Designing a minibinder for D-alanyl-D-alanine dipeptidase

How does a small protein grip a surface where greasy side chains lie among charged and polar ones? Covering hydrocarbon is favorable, but taking water away from a polar group has a cost. That is the problem posed by our site on D-alanyl-D-alanine dipeptidase from Enterobacteriaceae.

The target sequence: MSDTTELVDLAVIFPDLEIELKYACADNITGKAIYQQARCLLHKDAITALAKSISIAQLSGLQLVIYDAYRPQQAQAMLWQACPDPQYVVDVTVGSNHSRGTAIDLTLRDKHGNILDMGAGFDEMHERSHAYHPSVPPAAQRNRLLLNAIMTGGGFVGISSEWWHFELP

The starting binder, 67 residues long: QPDYEYSDDEAIDLLEAFIRYAKVQPVVPGVDFASMSDEEIERYLLANPEKFPPRIQRVLRRIAEMQ

The predicted pose of the binder on its target:
């Protein structure tokens, strides 16, 4: 049984937020759905920050697209078994900010409905997924900078290894 | 997205989160929630559930039933 104390369903708070949970369908590194019930949950302490990031993105004609948020410990263990590489997947014994409900994986969609090109896919286990990798083409570099500015403007911080990942400080 | 039956604890957490949200976003035209206490906001929400999205209305109904 997952402990969801203090976690809230983002679809209830933000009914217009685009949520495309990658681990609720087969479009992820495991090739299969690993969530049984696909609820996008986040710690209630992150709500003000996320509301601000949504507003900042809207000023530029952009929408957030949420790929992951709260990840139960059991799902974290399944990811570790599928990719036992600590450079990319946190072992459950260390703990993940996703499993604490304080991390969010996302991208941006423009006003024409196009997902911005980030130079590497979500969950791509490759050095090009590092936030500032020099081989990423300039247009994708600018899109990553835009995502970072939007999310840090709300109060999140990114990490160096994954362009899509942001968390409460 | 399917509708879920919220537990009492989930409804309380959602209400708190929505109150925090209402203080930073203009959820009702002409109402300045940022100037109100959490208790004042809660009373407004419970008195005016029709002004909010359907899933928030469900949360408010659950909260009212606890009282």
């Amino acid at each position: 049984m997952s402990d969801t104390t203090e976690l809230v369903d983002l679809a209830v708070i933000f009914p217009d937020l685009e949520i495309e949970l990658k681990y609720a369908c087969a479009d992820n590194i495991t090739g299969k759905a690993i969530y049984q019930q696909a609820r996008c949950l986040l710690h209630k302490d992150a709500i003000t920050a996320l509301a601000k990031s949504i507003s900042i993105a809207q000023l530029s004609g952009l929408q957030l697209v949420i790929y992951d948020a709260y990840r139960p410990q059991q799902a974290q263990a399944m990811l570790w078994q599928a990719c036992p590489d600590p450079q990319y997947v946190v072992d459950v014994t260390v703990g993940s900010n996703h499993s604490r409900g304080t991390a969010i994986d996302l991208t941006l969609r423009d006003k024409h409905g196009n997902i911005l090109d980030m130079g590497a896919g979500f969950d791509e286990m490759h050095e090009r997924s590092h936030a500032y990798h020099p081989s990423v083409p300039p247009a994708a570099q600018r899109n990553r900078l835009l995502l970072n500015a939007i999310m840090t403007g709300g109060g999140f911080v990114g990490i160096s290894s994954e362009w899509w990942h942001f968390e409460l400080p | 997205q399917p509708d879920y039956e919220y537990s009492d604890d989930e409804a309380i957490d959602l209400l708190e989160a929505f109150i925090r949200y209402a203080k930073v976003q203009p959820v009702v035209p002409g109402v300045d929630f940022a100037s109100m206490s959490d208790e004042e906001i809660e009373r407004y929400l419970l008195a005016n559930p029709e002004k909010f999205p359907p899933r928030i209305q469900r949360v408010l109904r659950r909260i009212a039933e606890m009282q």

Structures and outcomes here are computed rather than measured, so read every binding effect as a prediction.

Trial 1 makes the substitution Q25->L in the loop after the binder's first helix, where Q25 hydrogen-bonds to target S55. Does the variant retain less affinity than the starting design?

Prediction: Yes, it retains less, and it finds no reliable placement. Leucine cannot make that hydrogen bond, and in these surroundings it apparently gains too little in return.

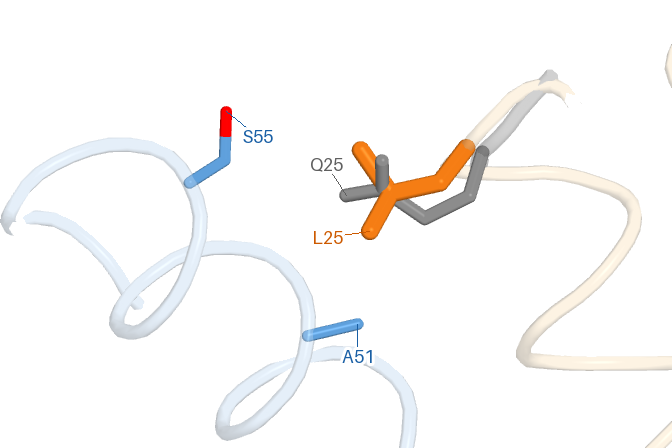
Q25->L near target A51 and S55, with the old side chain gray, the new one orange and target residues blue. Throughout, dashed lines are the polar contacts of just the one model drawn; only those that persist from model to model count as bonds in the text.

Trial 2 turns to L14, in the binder's first helix, which rests against target V8, V12 and I13. How would L14->A change the interaction?

Prediction: It would weaken it greatly. Alanine's lone methyl group probably leaves this hydrophobic patch poorly covered.

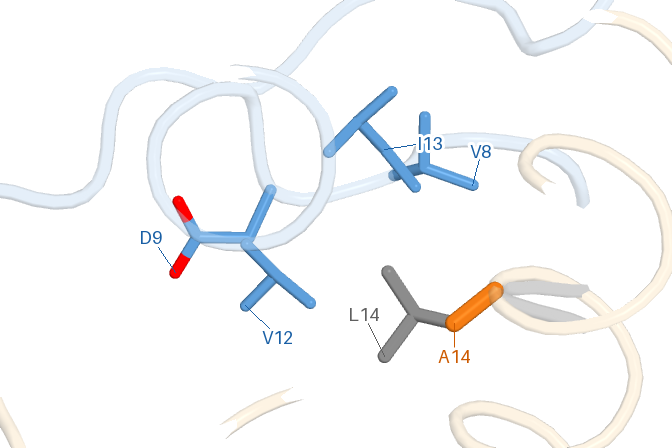
L14->A, overlaid on the earlier pose, with target V8, D9, V12 and I13.

Trial 3 stays on that helix, where E16 forms a salt bridge with target K44 and A17 touches target V8 and I13. What would you expect from E16->G with A17->P?

Prediction: Expect much weaker binding. Glycine removes the charge, and both newcomers tend to disrupt helices, so either could be responsible.

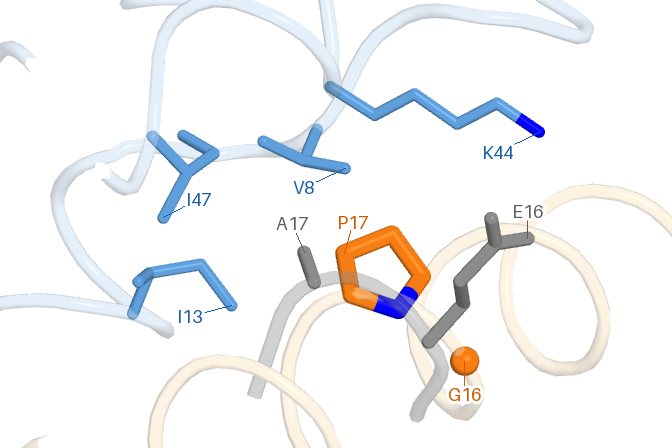
A17->P and E16->G beside target V8, I13, K44 and I47.

Trial 4 pairs Q1->P, at a binder terminus with no lasting target contact, with Q25->E, at the partner of target S55. Does this variant retain less affinity than the best design so far?

Prediction: Yes, it retains less. A charge may suit the surface around target S55 less than a neutral amide does, though the proline's effect cannot be separated out.

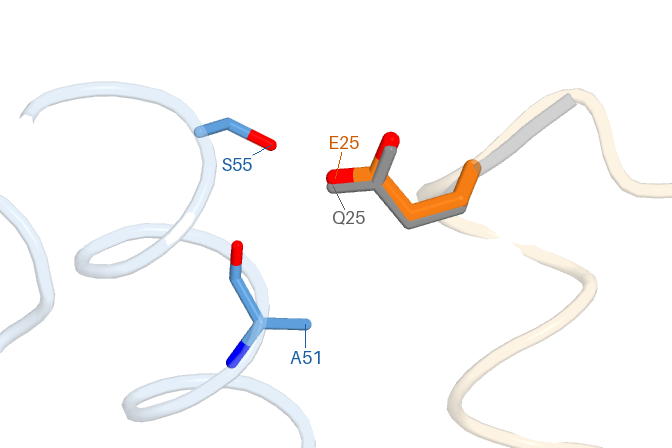
Q25->E, overlaid on the earlier pose, with target A51 and S55.

Trial 5 combines L14->R and R20->Y. Binder L14 covers target V8, V12 and I13, while binder R20 touches target K44, hydrogen-bonds to its backbone and pairs with target D45. How would the interaction change?

Prediction: It would weaken sharply. Placing a charge on hydrocarbon and giving up a salt bridge are both plausible causes.

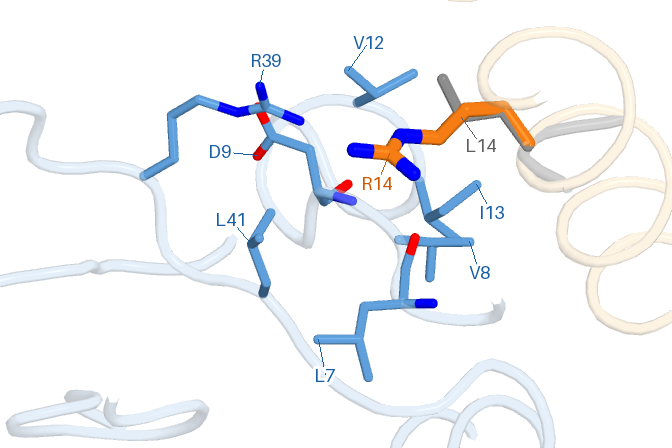
L14->R, overlaid on the earlier pose, with target residues including V8, V12 and I13.

Trial 6 tries E10->D in the binder's first helix, where E10 forms a salt bridge with target R39. What would you expect?

Prediction: Expect weaker binding. Aspartate keeps the charge but is one carbon shorter, so it may reach the arginine less easily. The starting design remains the best so far.

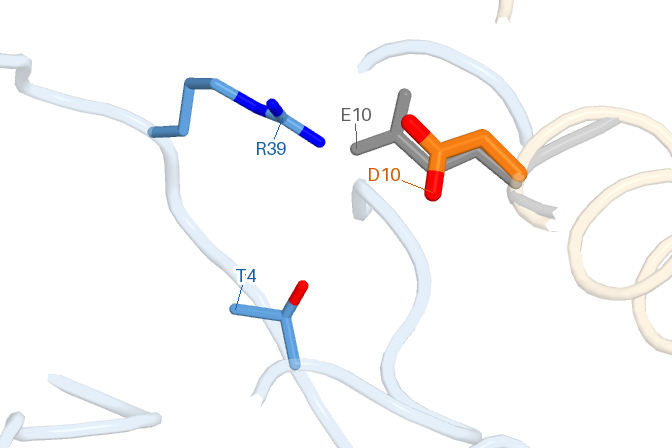
E10->D, overlaid on the earlier pose, with target T4 and R39.

Trial 7 moves to the binder's third helix, where I56 only grazes target V12. Does the I56->M variant retain less affinity?

Prediction: No, it holds more, and we carry M56 forward. Methionine settles against target V12, probably helped by its longer, flexible chain. Binder R55 also gains contact with target A11, while binder A17 loses its packing with target I13, and binder R20 with target K44.

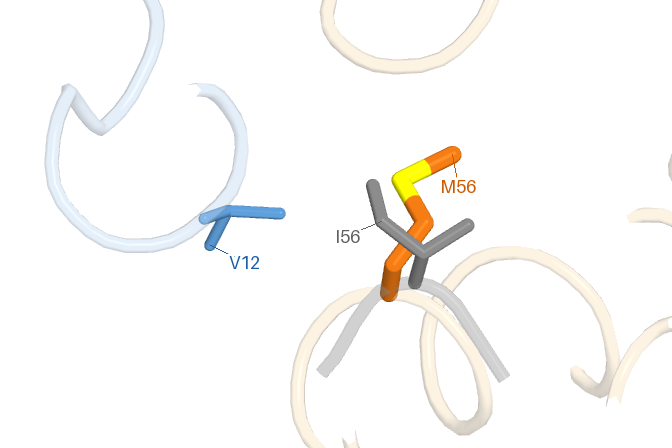
I56->M beside target V12.

Trial 8 concerns V24, at the end of the binder's first helix, which leans on target T48. How would V24->L change the interaction?

Prediction: It likely wouldn't change it, so valine stays. Leucine meets the same threonine, and its extra carbon seems to add little.

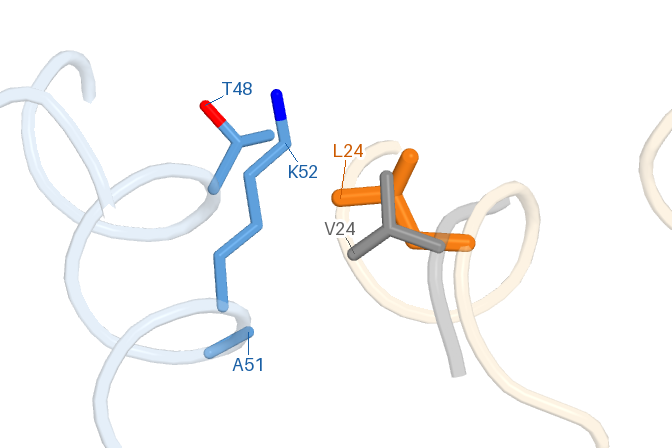
V24->L with target T48, A51 and K52.

Trial 9 joins A17->G with P53->T. Binder A17 now sits against target V8 and I47, and P53, in a binder loop, touches target P15. What would you expect?

Prediction: Expect far weaker binding. Glycine may both leave a gap and loosen the helix, although losing the proline could contribute too.

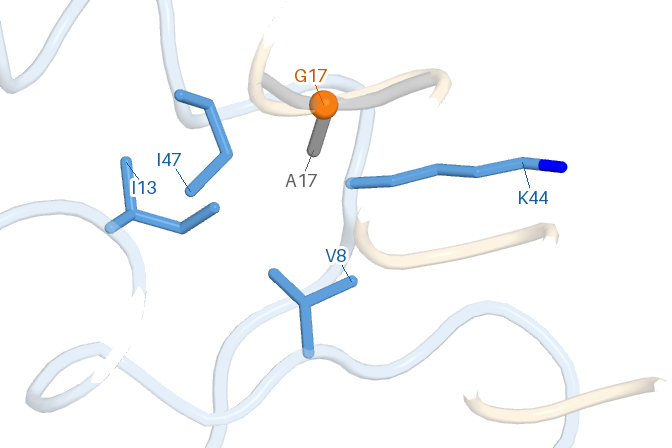
A17->G, overlaid on the earlier pose, with target V8, I13, K44 and I47.

Trial 10 makes F18->Y and V24->N in the binder's first helix, at residues touching target I13 and T48 respectively. Does the variant retain less affinity?

Prediction: Yes, far less. Each substitution brings a polar group into a contact made by hydrocarbon, and either may be costly to pull out of water.

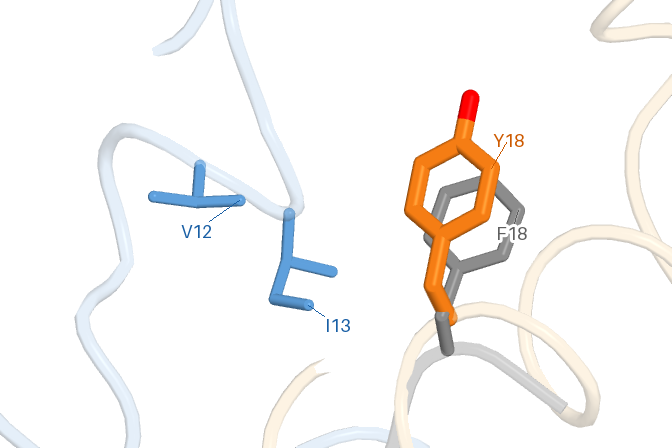
F18->Y beside target V12 and I13.

Trial 11 combines Y6->K and R55->M. Y6, in a binder loop, hydrogen-bonds to target D9 and touches target V12, while R55, in the binder's third helix, lies against target A11 and V12. How would the interaction change?

Prediction: It would weaken greatly. Both substitutions may disturb the cover around target V12, but without a dependable model of the complex the cause stays open.

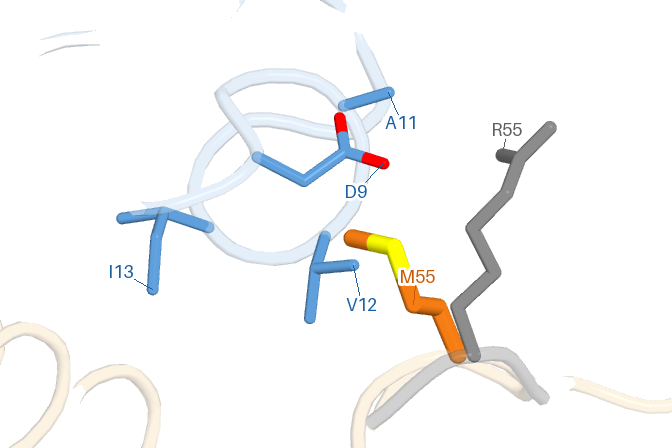
R55->M, overlaid on the earlier pose, with target D9, A11, V12 and I13.

Trial 12 returns to binder V24 and its contact with target T48. What would you expect from V24->E?

Prediction: Expect much weaker binding. Since leucine is tolerated here, the likely trouble is partly burying a charge where a nonpolar side chain fits.

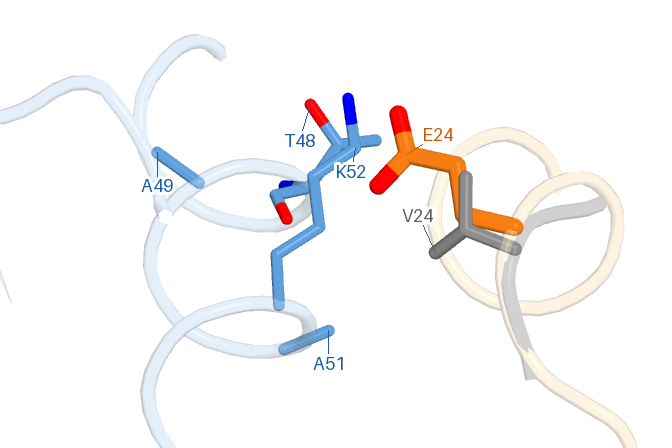
V24->E, overlaid on the earlier pose, with target T48, A49, A51 and K52.

Trial 13 changes two binder neighbors: A17->R, where alanine meets target V8 and I47, and F18->V, where the ring meets target I13. Does this variant retain less affinity than the best design so far?

Prediction: Yes, much less. Arginine probably crowds a space suited to a methyl group, and valine may fall short of the ring's reach. We cannot tell which matters more.

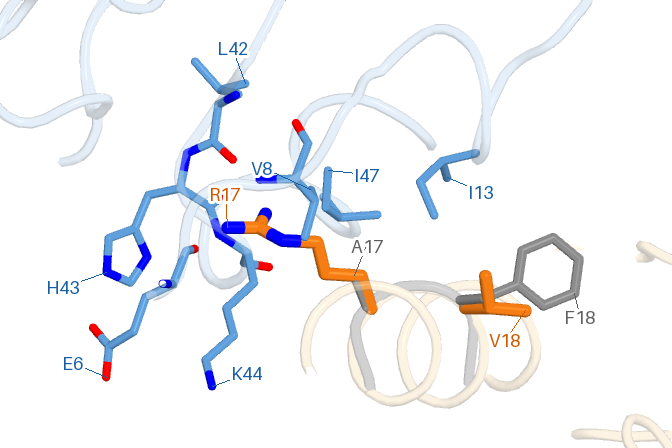
A17->R and F18->V, overlaid on the earlier pose, with target residues including V8, I13, K44 and I47.

Trial 14 alters only binder P53, the loop residue against target P15. How would P53->S change the interaction?

Prediction: It would likely stay about the same, and proline is kept. Serine still touches target P15, while binder L14 gains contact with target D9 and binder D13 loses its packing with target E6. The proline ring itself seems dispensable.

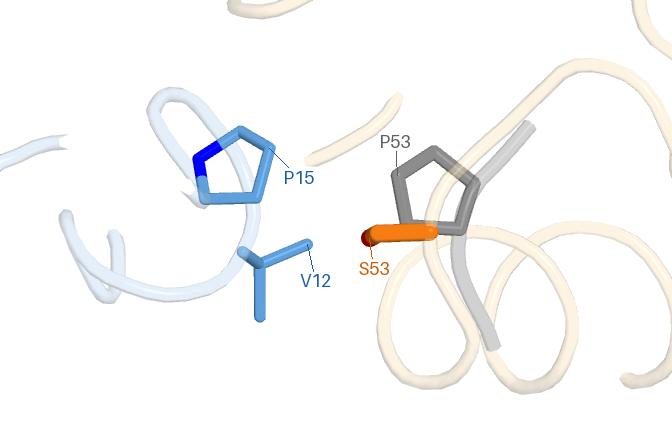
P53->S with target V12 and P15.

Trial 15 applies L14->Q and Q25->E to the binder, replacing the leucine on target V8, V12 and I13 and the glutamine bonded to target S55. What would you expect?

Prediction: Expect weaker binding. Binder Q14 still touches target V8 and hydrogen-bonds to the backbone of target D9, but lets go of V12 and I13. Binder E25 has no stable partner, and binder E16 loses its packing with target K44. The new hydrogen bond may offset only part of these losses.

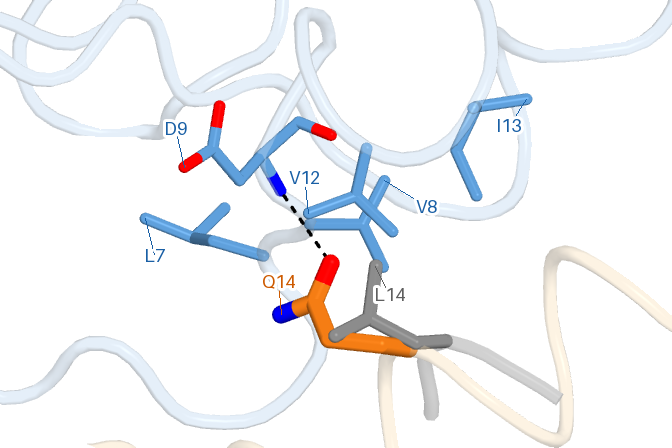
L14->Q with target L7, V8, D9, V12 and I13.

Trial 16 combines Y21->A and Q25->L. Y21, in the binder's first helix, lies against target I13, F14 and A51, and binder Q25 hydrogen-bonds to target S55. Does the variant retain less affinity?

Prediction: No, it holds far more, and both substitutions are carried forward. Binder A21 touches target F14, and binder L25 nestles among target F14, A51, I54 and S55. Binder V24 gains target A51 and K52, and binder A17 regains target I13. In exchange, binder Y6 leaves target V12, and binder D13 leaves target E6.

Recall that Q25->L is predicted to weaken binding in trial 1, with the tyrosine present. Removing that bulky ring may let the helix end settle closer and bring leucine onto the hydrophobic surface. Y21->A is never tried alone, so the credit belongs to the pair.

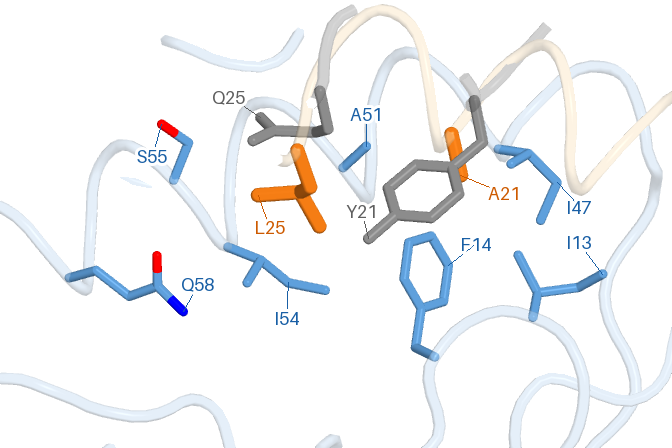
Y21->A and Q25->L with target residues including I13, F14, A51, I54 and S55.

Trial 17 makes L14->A and R20->A. Binder L14 still covers target V8, V12 and I13, and binder R20 bonds to target D45 and the backbone of target K44. How would the interaction change?

Prediction: It would weaken greatly. Binder A14 only brushes target V12, and binder A20 makes no lasting contact. Trial 2 suggests that losing the leucine could suffice, so the arginine's share is uncertain.

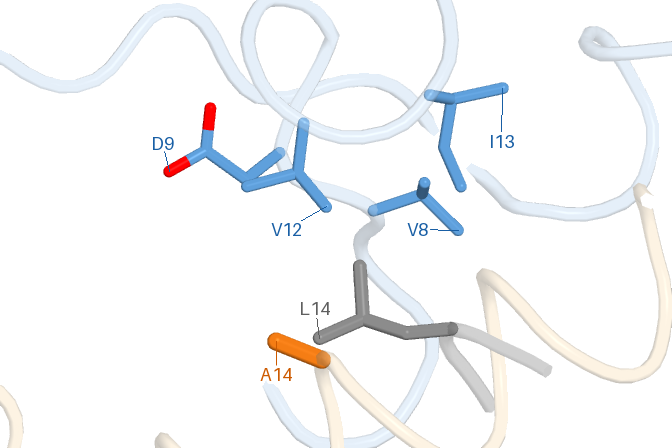
L14->A with target V8, D9, V12 and I13.

The best design overall comes from trial 16 and carries Y21->A, Q25->L and I56->M. It is predicted to bind far better than the start, with a confidently modeled interface.

Its sequence: QPDYEYSDDEAIDLLEAFIRAAKVLPVVPGVDFASMSDEEIERYLLANPEKFPPRMQRVLRRIAEMQ

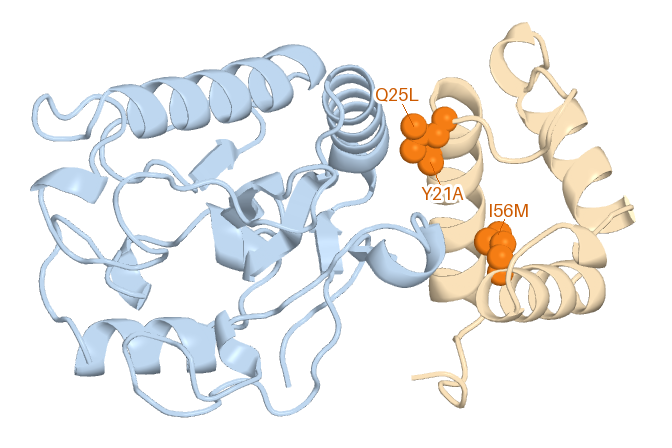
The final complex, with the target pale blue, the binder pale orange and side chains that differ from the start as orange spheres.

So what does this target want? The predictions favor a nonpolar face along the binder's first helix. Binder L14, A17 and F18 cover target V8, V12, I13 and I47, with leucine the best supported choice and a small side chain probably needed at 17. Further along, they favor a small A21 together with a hydrophobic L25 against target F14, A51 and I54, and a nonpolar residue at binder position 24.

Around that face, the models pair binder D13 and E16 with target K44, and binder R20 with target D45, while binder Y4 and R55 rest on target R39 and V12 respectively. Glutamate at binder position 10 and methionine at 56 are favored when tested, although neither keeps a steady contact in the final model. Binder position 53 accepts proline or serine.

The predictions argue against shrinking binder L14, putting charged or polar groups on the nonpolar face, and placing glycine or proline within the first helix. They also favor judging neighbors together, since the value of leucine at binder position 25 appears to depend on what sits at 21.